User: The target is the UPF0102 protein GX125_07810 from a Bacteroidales bacterium, possibly just one domain of it: METARMKLGRLGEGAACEFLTQRGQTVIERNCRKGRLEIDIVTLDRNGVHFVEVKSRTAPVMAAPEENVTLCKQKKMAQAALRYLNTSKDERLKGDLEVNFDIVAVTFAGEKTLIDYFPNAFIPLYT

The starting binder is a nanobody: EVQLVESGGGLVQAGGSLRLSCVASGIIVEIAIMAWYRQPPGNERDWVATIIDDDTEYADSVKGRFTVSRDNAKNTLYLQMNSLEPEDTATYYCWDLENNIWGQGTLVTVSS

Backbone model:
Amino acid sequence: METARMKLGRLGEGAACEFLTQRGQTVIERNCRKGRLEIDIVTLDRNGVHFVEVKSRTAPVMAAPEENVTLCKQKKMAQAALRYLNTSKDERLKGDLEVNFDIVAVTFAGEKTLIDYFPNAFIPLYT
Amino acid sequence: EVQLVESGGGLVQAGGSLRLSCVASGIIVEIAIMAWYRQPPGNERDWVATIIDDDTEYADSVKGRFTVSRDNAKNTLYLQMNSLEPEDTATYYCWDLENNIWGQGTLVTVSS
């Protein structure tokens, strides 16, 4: 059974995918749950592969978006990205690609959906 | 078809209280992502409060004075407004995020 919190996440991921596609990125994977590793969205563009974290919210507080990702989360995302790239059979992911870790913050504010995009929000220490 | 109907607005003196209701049909309030907004005269709609599952969040201007709740048996969302101030004067709307549906609104006027 989908809770309201789970529904918010799903709607936010949908909005993020549309936004990234409109920016010219190709969506490779959504909701990737390979084993215990989770990646919200994987995309590809001229800048390489993007591993995207989606933050969804309904409060239209215009405080700075949640840009910081904890070091623990950064390590988990990096591990997920490495595992994904090592096991993917997608021909578009073969070769030397730049690896990008992005954040998309989606705010549902009544009639408006506000998107804040932070490409390369962090660079994992193990790169 | 999703419908939201607000009620409970009226004229109240500063310092007073009101309880607004939003009766929903076509959605299940218990699992909906719903919010209250208000539109002061001559202004845009401003966010007031949101409820997601058991979590509630409030605009700074109403924190501590307003409380959102729901009655799942009546499929109704509530906004309890205490310590009302003249700047709380507005038309209050409930909103369902998934369907992007608004009610018709209920007017609250707070006199000094």

Where does it sit?

Expert: On the target's N-terminal residues and first helix (M1 to L11), its T58–P60 loop, and the strand and turn at F108–G110. Numbering is sequential along each chain, with no antibody scheme. All structures and outcomes here are computed predictions, untested by experiment. Each variant is compared with the baseline, the best design so far.

User: Binder L97 in CDR3 rests against target T58 and F108, while N100 grazes target G110 and E111. Does L97P+N100L make a better or worse binder?

Expert: A far worse one, by prediction. The variant has no reliable placement on the target. Proline may distort CDR3 and give up leucine's hydrophobic contact, but the two edits cannot be separated.

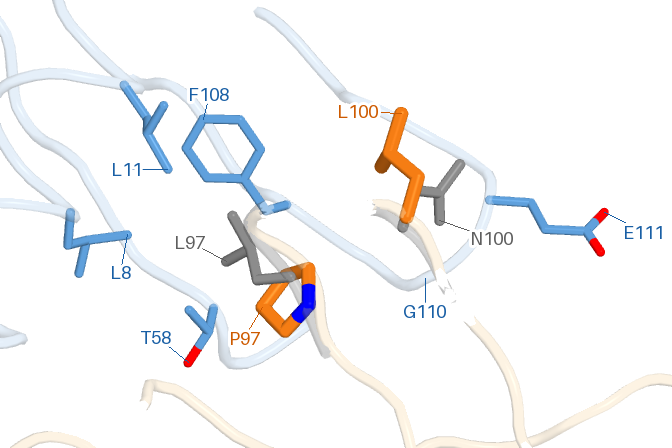
L97P+N100L overlaid on the baseline pose near target T58, F108 and G110, with old side chains gray, new ones orange and target residues blue. Here and below, any dashes link polar atoms that lie close in one sampled model; the text counts only contacts that most of the models share.

User: A32 in CDR1 brushes target A4 and K7. D53 in CDR2 touches target A4 and hydrogen-bonds to the backbone of A4 and R5. A32V+D53E: good or bad idea?

Expert: Bad idea; predicted binding drops sharply. E53 keeps those bonds and adds one to target T3, but V32 only brushes A4, and binder I33 loses target K7. The larger side chains may push the binder out of register with the helix.

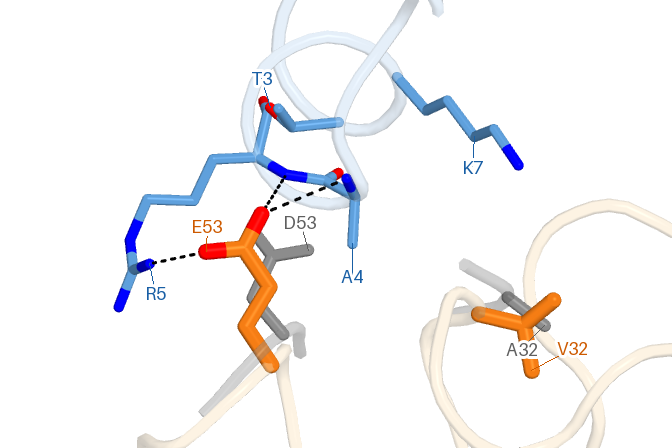
A32V+D53E beside target T3, A4, R5 and K7.

User: Rate D53K+N99G. D53 holds the target's helix backbone, and N99 in CDR3 has no lasting contact.

Expert: Most likely very harmful, with no dependable pose predicted. Aspartate plausibly caps the helix by accepting hydrogen bonds from its exposed backbone NH groups. Lysine cannot, and it brings positive charge near target R5. Glycine may also loosen CDR3.

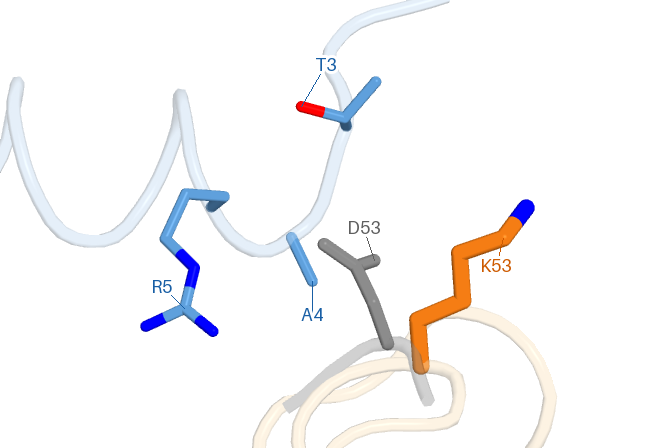
D53K beside target T3, A4 and R5.

User: In CDR1, I31 makes a backbone hydrogen bond with target K7, and A32 skims target A4 and K7. Is I31T+A32S better than the baseline?

Expert: Yes, it is the better predicted binder, and both edits enter the baseline. T31 and S32 make the same contacts as before, so contacts don't explain the gain. Small polar side chains may suit this edge of the interface.

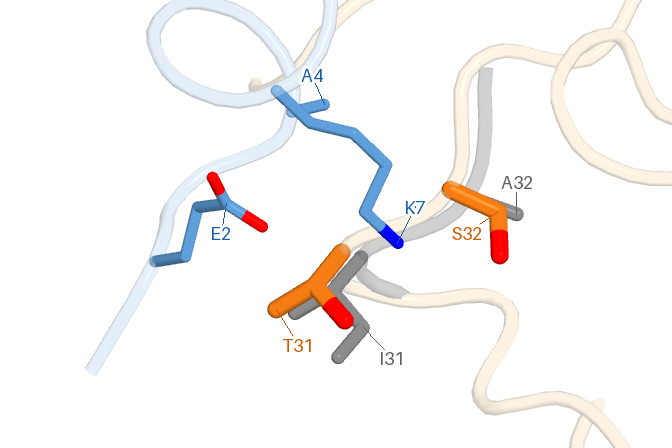
I31T+A32S beside target E2, A4 and K7.

User: What is the expected effect of D53P+N100D? D53 bonds to the backbone of target A4 and R5; N100 just reaches target G110 and E111.

Expert: It is expected to diminish binding greatly, and no clear pose emerges. Proline's side chain cannot accept the helix's hydrogen bonds, and D100 may repel target E111.

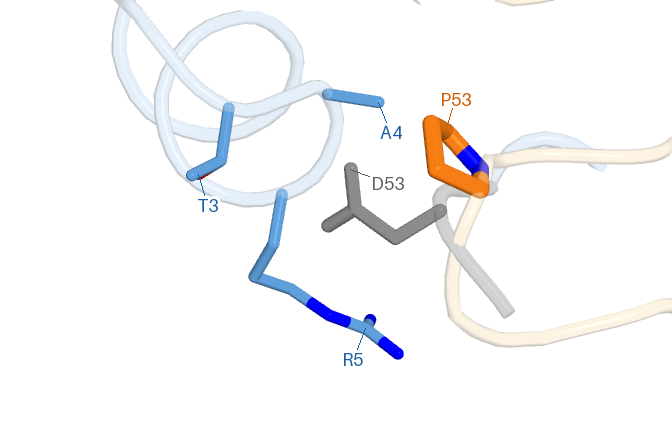
D53P beside target T3, A4 and R5.

User: L97 now leans on target F108. E98 in CDR3 forms salt bridges with target K7 and R10 and lies against K7 and L11. Does L97M+E98K give a better or worse binder?

Expert: A much worse predicted binder, with no settled position. Placing lysine opposite two positive target residues is the likeliest cause, though methionine's share is unknown.

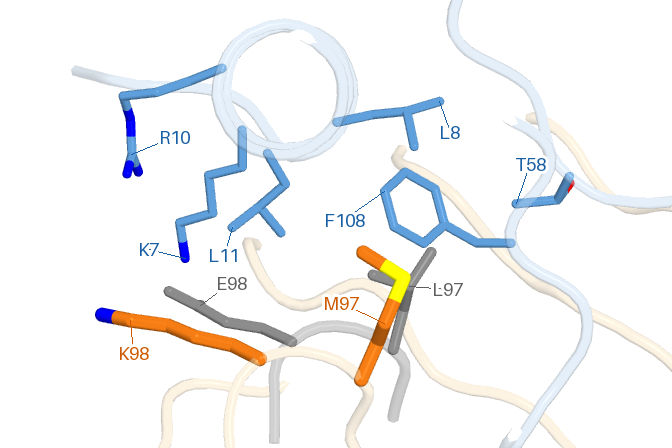
L97M+E98K near target K7, R10, L11 and F108.

User: T31 has the backbone bond with target K7, and N100 lightly touches target G110 and E111. T31P+N100H: good or bad idea?

Expert: Bad idea; modelled binding drops. P31 loses that bond and only skims target E2, T3, A4 and K7, while H100 grazes G110. Proline's rigid backbone may keep CDR1 from the shape the bond needs.

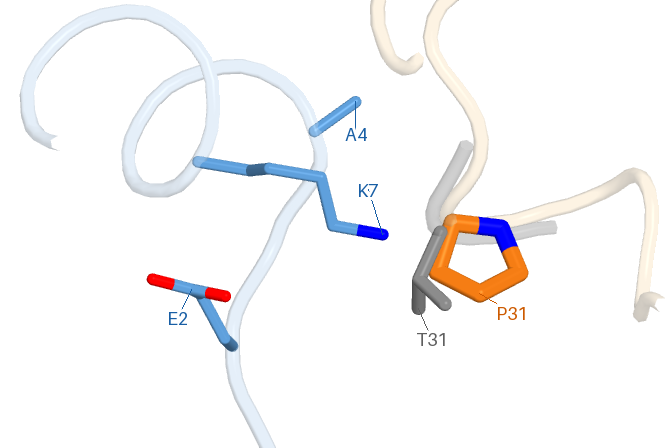
T31P beside target E2, A4 and K7.

User: Rate T31D+I52L. T31 bonds with target K7, and I52 in CDR2 sits against target A4 and R5.

Expert: Very harmful, the prediction suggests. D31 keeps the bond and reaches target M1, and L52 adds target L8, so more contact does not ensure a better design. Aspartate may sit poorly near target E2, or leucine's different branching may misfit the helix.

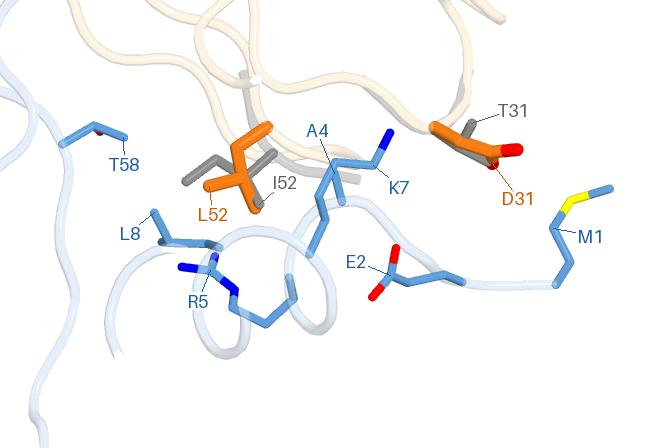
T31D+I52L near target M1, E2, A4, R5, K7 and L8.

User: Is D53I+N100S better than the baseline? D53 grips the start of the target helix, and N100 is at the fringe of target G110 and E111.

Expert: No, it is predicted to be far poorer, without a trustworthy pose. Isoleucine probably leaves the helix's backbone NH groups without a partner.

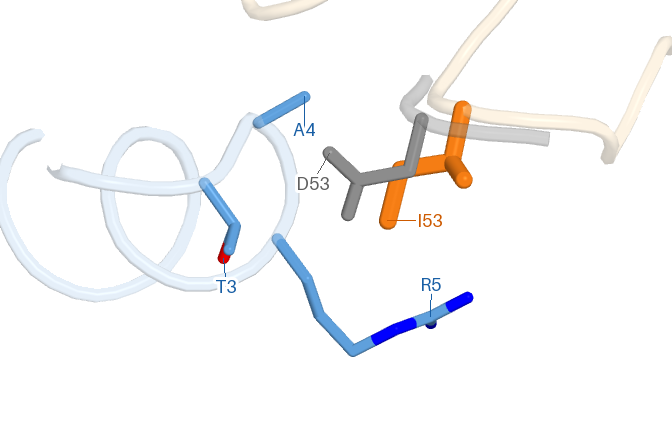
D53I beside target T3, A4 and R5.

User: T50 in CDR2 currently rests on target T58, and L97 on target F108. What is the expected effect of T50S+L97V?

Expert: It is expected to enhance binding, and both edits join the baseline. S50 hydrogen-bonds to T58, and V97 keeps F108. Binder T31 gains target M1, while E98 loses its close packing with target K7 but keeps the salt bridge. Smaller side chains may let the surfaces settle together, though neither edit can be credited alone.

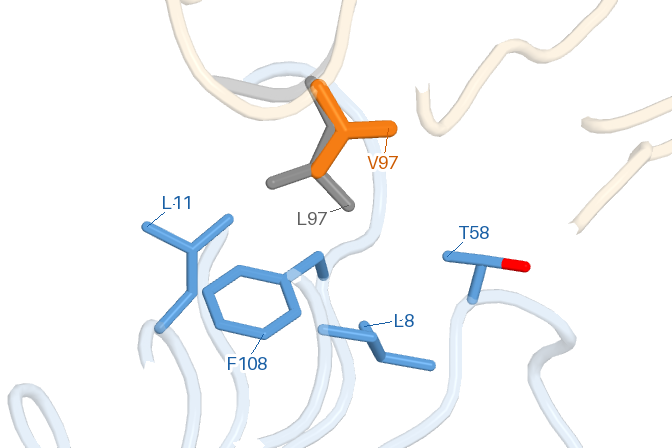
L97V near target L8, L11, T58 and F108.

User: T31 now touches target M1 and bonds with K7; S32 brushes target A4 and K7. Does reverting them, T31I+S32A, make a better or worse binder?

Expert: A far worse one in the prediction. I31 keeps both contacts and A32 loses only the faint touch on K7, which hardly explains the drop. The polar pair is thus favored in two backgrounds.

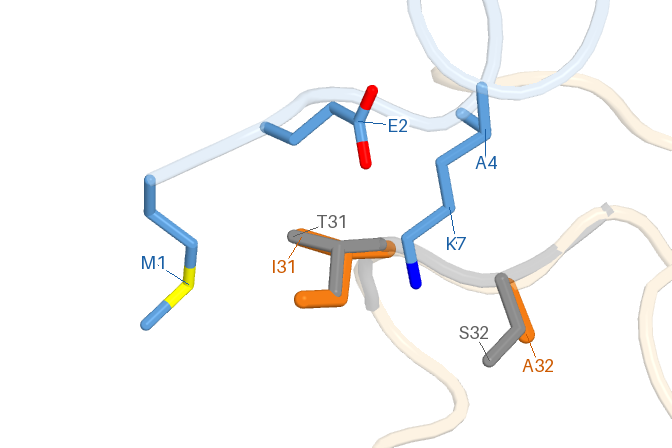
T31I+S32A beside target M1, E2, A4 and K7.

User: Neither I28 in CDR1 nor T56 in CDR2 has a persistent target contact. I28T+T56I: good or bad idea?

Expert: Neither, really. Predicted binding holds steady, and the baseline stays. Both new residues also stay clear of the target, which probably explains the tolerance.

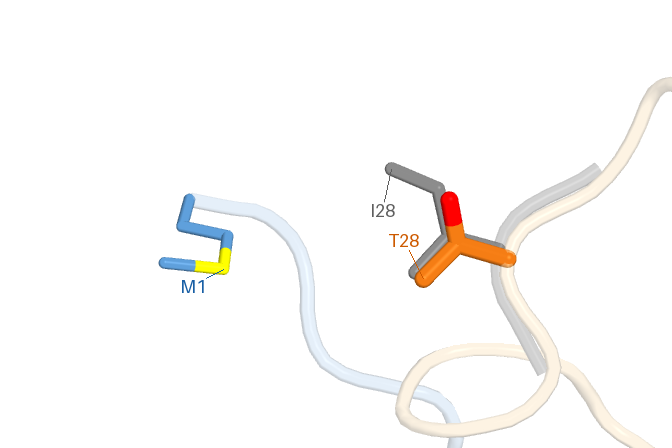
I28T with target M1.

User: I33 in CDR1 nestles against target A4, K7 and L8, and S50 hydrogen-bonds to target T58. Rate I33W+S50G.

Expert: Most likely very harmful; the prediction finds no convincing placement. Tryptophan may be too bulky for this helix face, and glycine lacks the hydroxyl that bonds to T58.

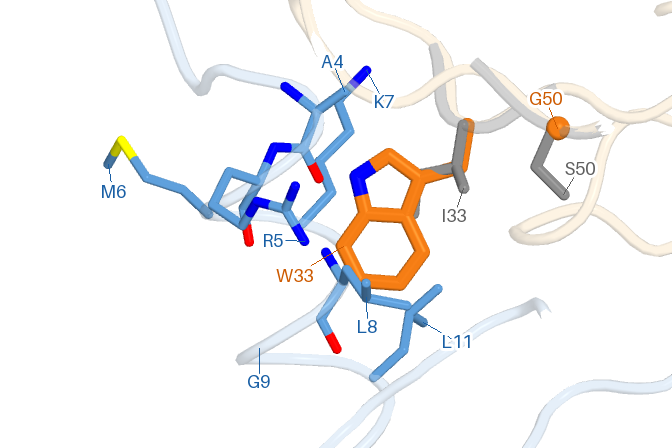
I33W+S50G overlaid on the baseline pose near target A4, K7 and L8.

User: V97 contacts target F108, and N100 grazes target G110. Is V97I+N100H better than the baseline?

Expert: No, they are predicted to be on par, so the baseline stands. I97 touches both target T58 and F108, and H100 brushes target E111. Binder W95 trades F108 for E111, and binder W102 gains packing and a hydrogen bond with E111. These shifts may cancel out.

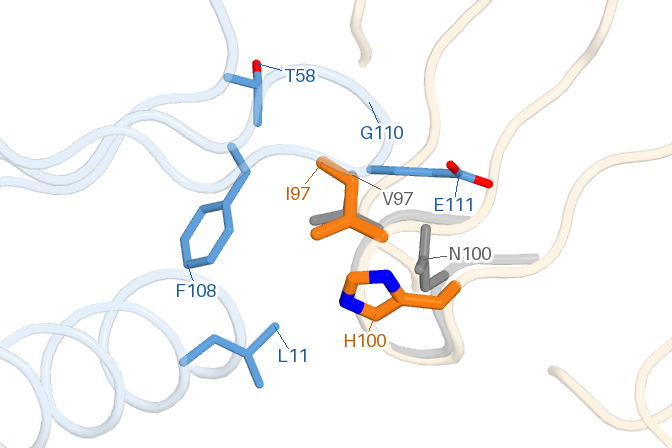
V97I+N100H near target T58, F108, G110 and E111.

User: What is the expected effect of S32N+E98L? S32 skims target A4 and K7; E98 pairs with target K7 and R10 and touches L11.

Expert: It is expected to diminish binding severely, leaving the pose uncertain. Leucine might suit L11 but cannot form either salt bridge, and asparagine may crowd position 32.

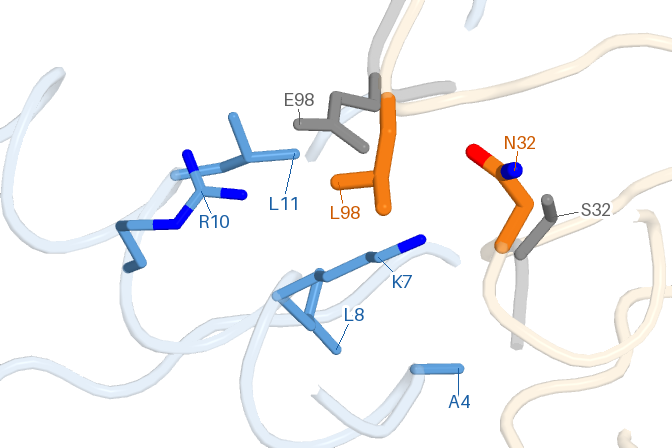
S32N+E98L overlaid on the baseline pose near target A4, K7, R10 and L11.

User: D53 bonds to the backbone of target A4 and R5, and E57 in CDR2 just reaches target A59. Does D53F+E57D make a better or worse binder?

Expert: A much worse predicted binder, with no well-defined pose. Phenylalanine is bulky and cannot cap the helix, a likelier cause than shortening the peripheral E57.

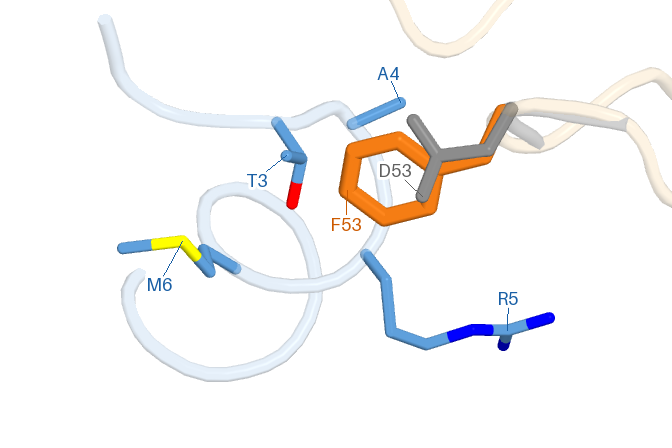
D53F overlaid on the baseline pose near target T3, A4 and R5.

User: V97 lies against target F108, and E98 has salt bridges to target K7 and R10. V97I+E98I: good or bad idea?

Expert: Bad idea; computed binding falls steeply, and the placement is unreliable. V97I is tolerated alongside N100H, so the loss of E98's charge is the probable cause.

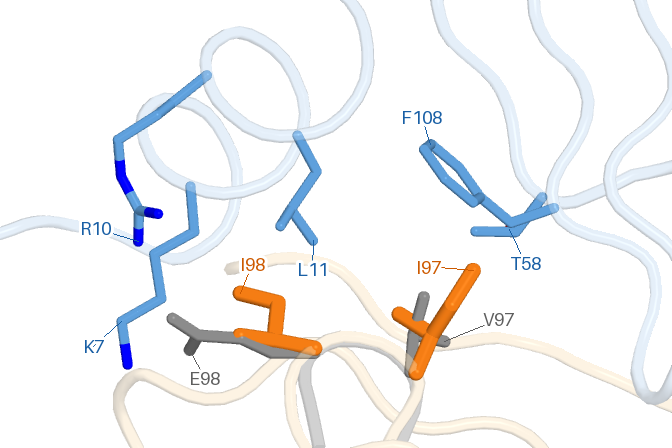
V97I+E98I overlaid on the baseline pose near target K7, R10, L11 and F108.

User: Which design is best overall?

Expert: The one carrying I31T+A32S+T50S+L97V: EVQLVESGGGLVQAGGSLRLSCVASGIIVETSIMAWYRQPPGNERDWVASIIDDDTEYADSVKGRFTVSRDNAKNTLYLQMNSLEPEDTATYYCWDVENNIWGQGTLVTVSS

It is predicted to be far better than the start, with moderate confidence in its interface.

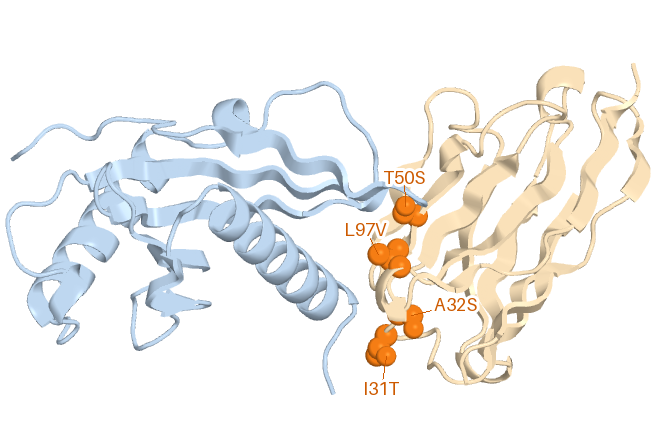
The final complex, with the target pale blue, the binder pale orange and side chains that differ from the start as orange spheres.

User: What does this target want from a binder?

Expert: The predictions favor two acidic anchors: binder D53 at the start of the target helix, and E98 against target K7 and R10. Every variant replacing either fares far worse, even with glutamate at 53, although each also carries a second edit.

Around them, the predictions favor small polar residues at binder positions 31, 32 and 50, with T31's backbone bond to target K7 and S50's bond to target T58. They favor compact hydrophobic side chains too: I33 and I52 on the helix, and valine or isoleucine at 97 against target F108.

Binder D55 pairs with target R5, W47 covers target A59 and P60, and Y37, W95 and W102 gather around target G110, though no variant tests these positions. Binder positions 28 and 56 appear tolerant.

The modelled results argue against losing either acidic anchor, adding bulk at 32 or 33, and placing proline at 31, 53 or 97.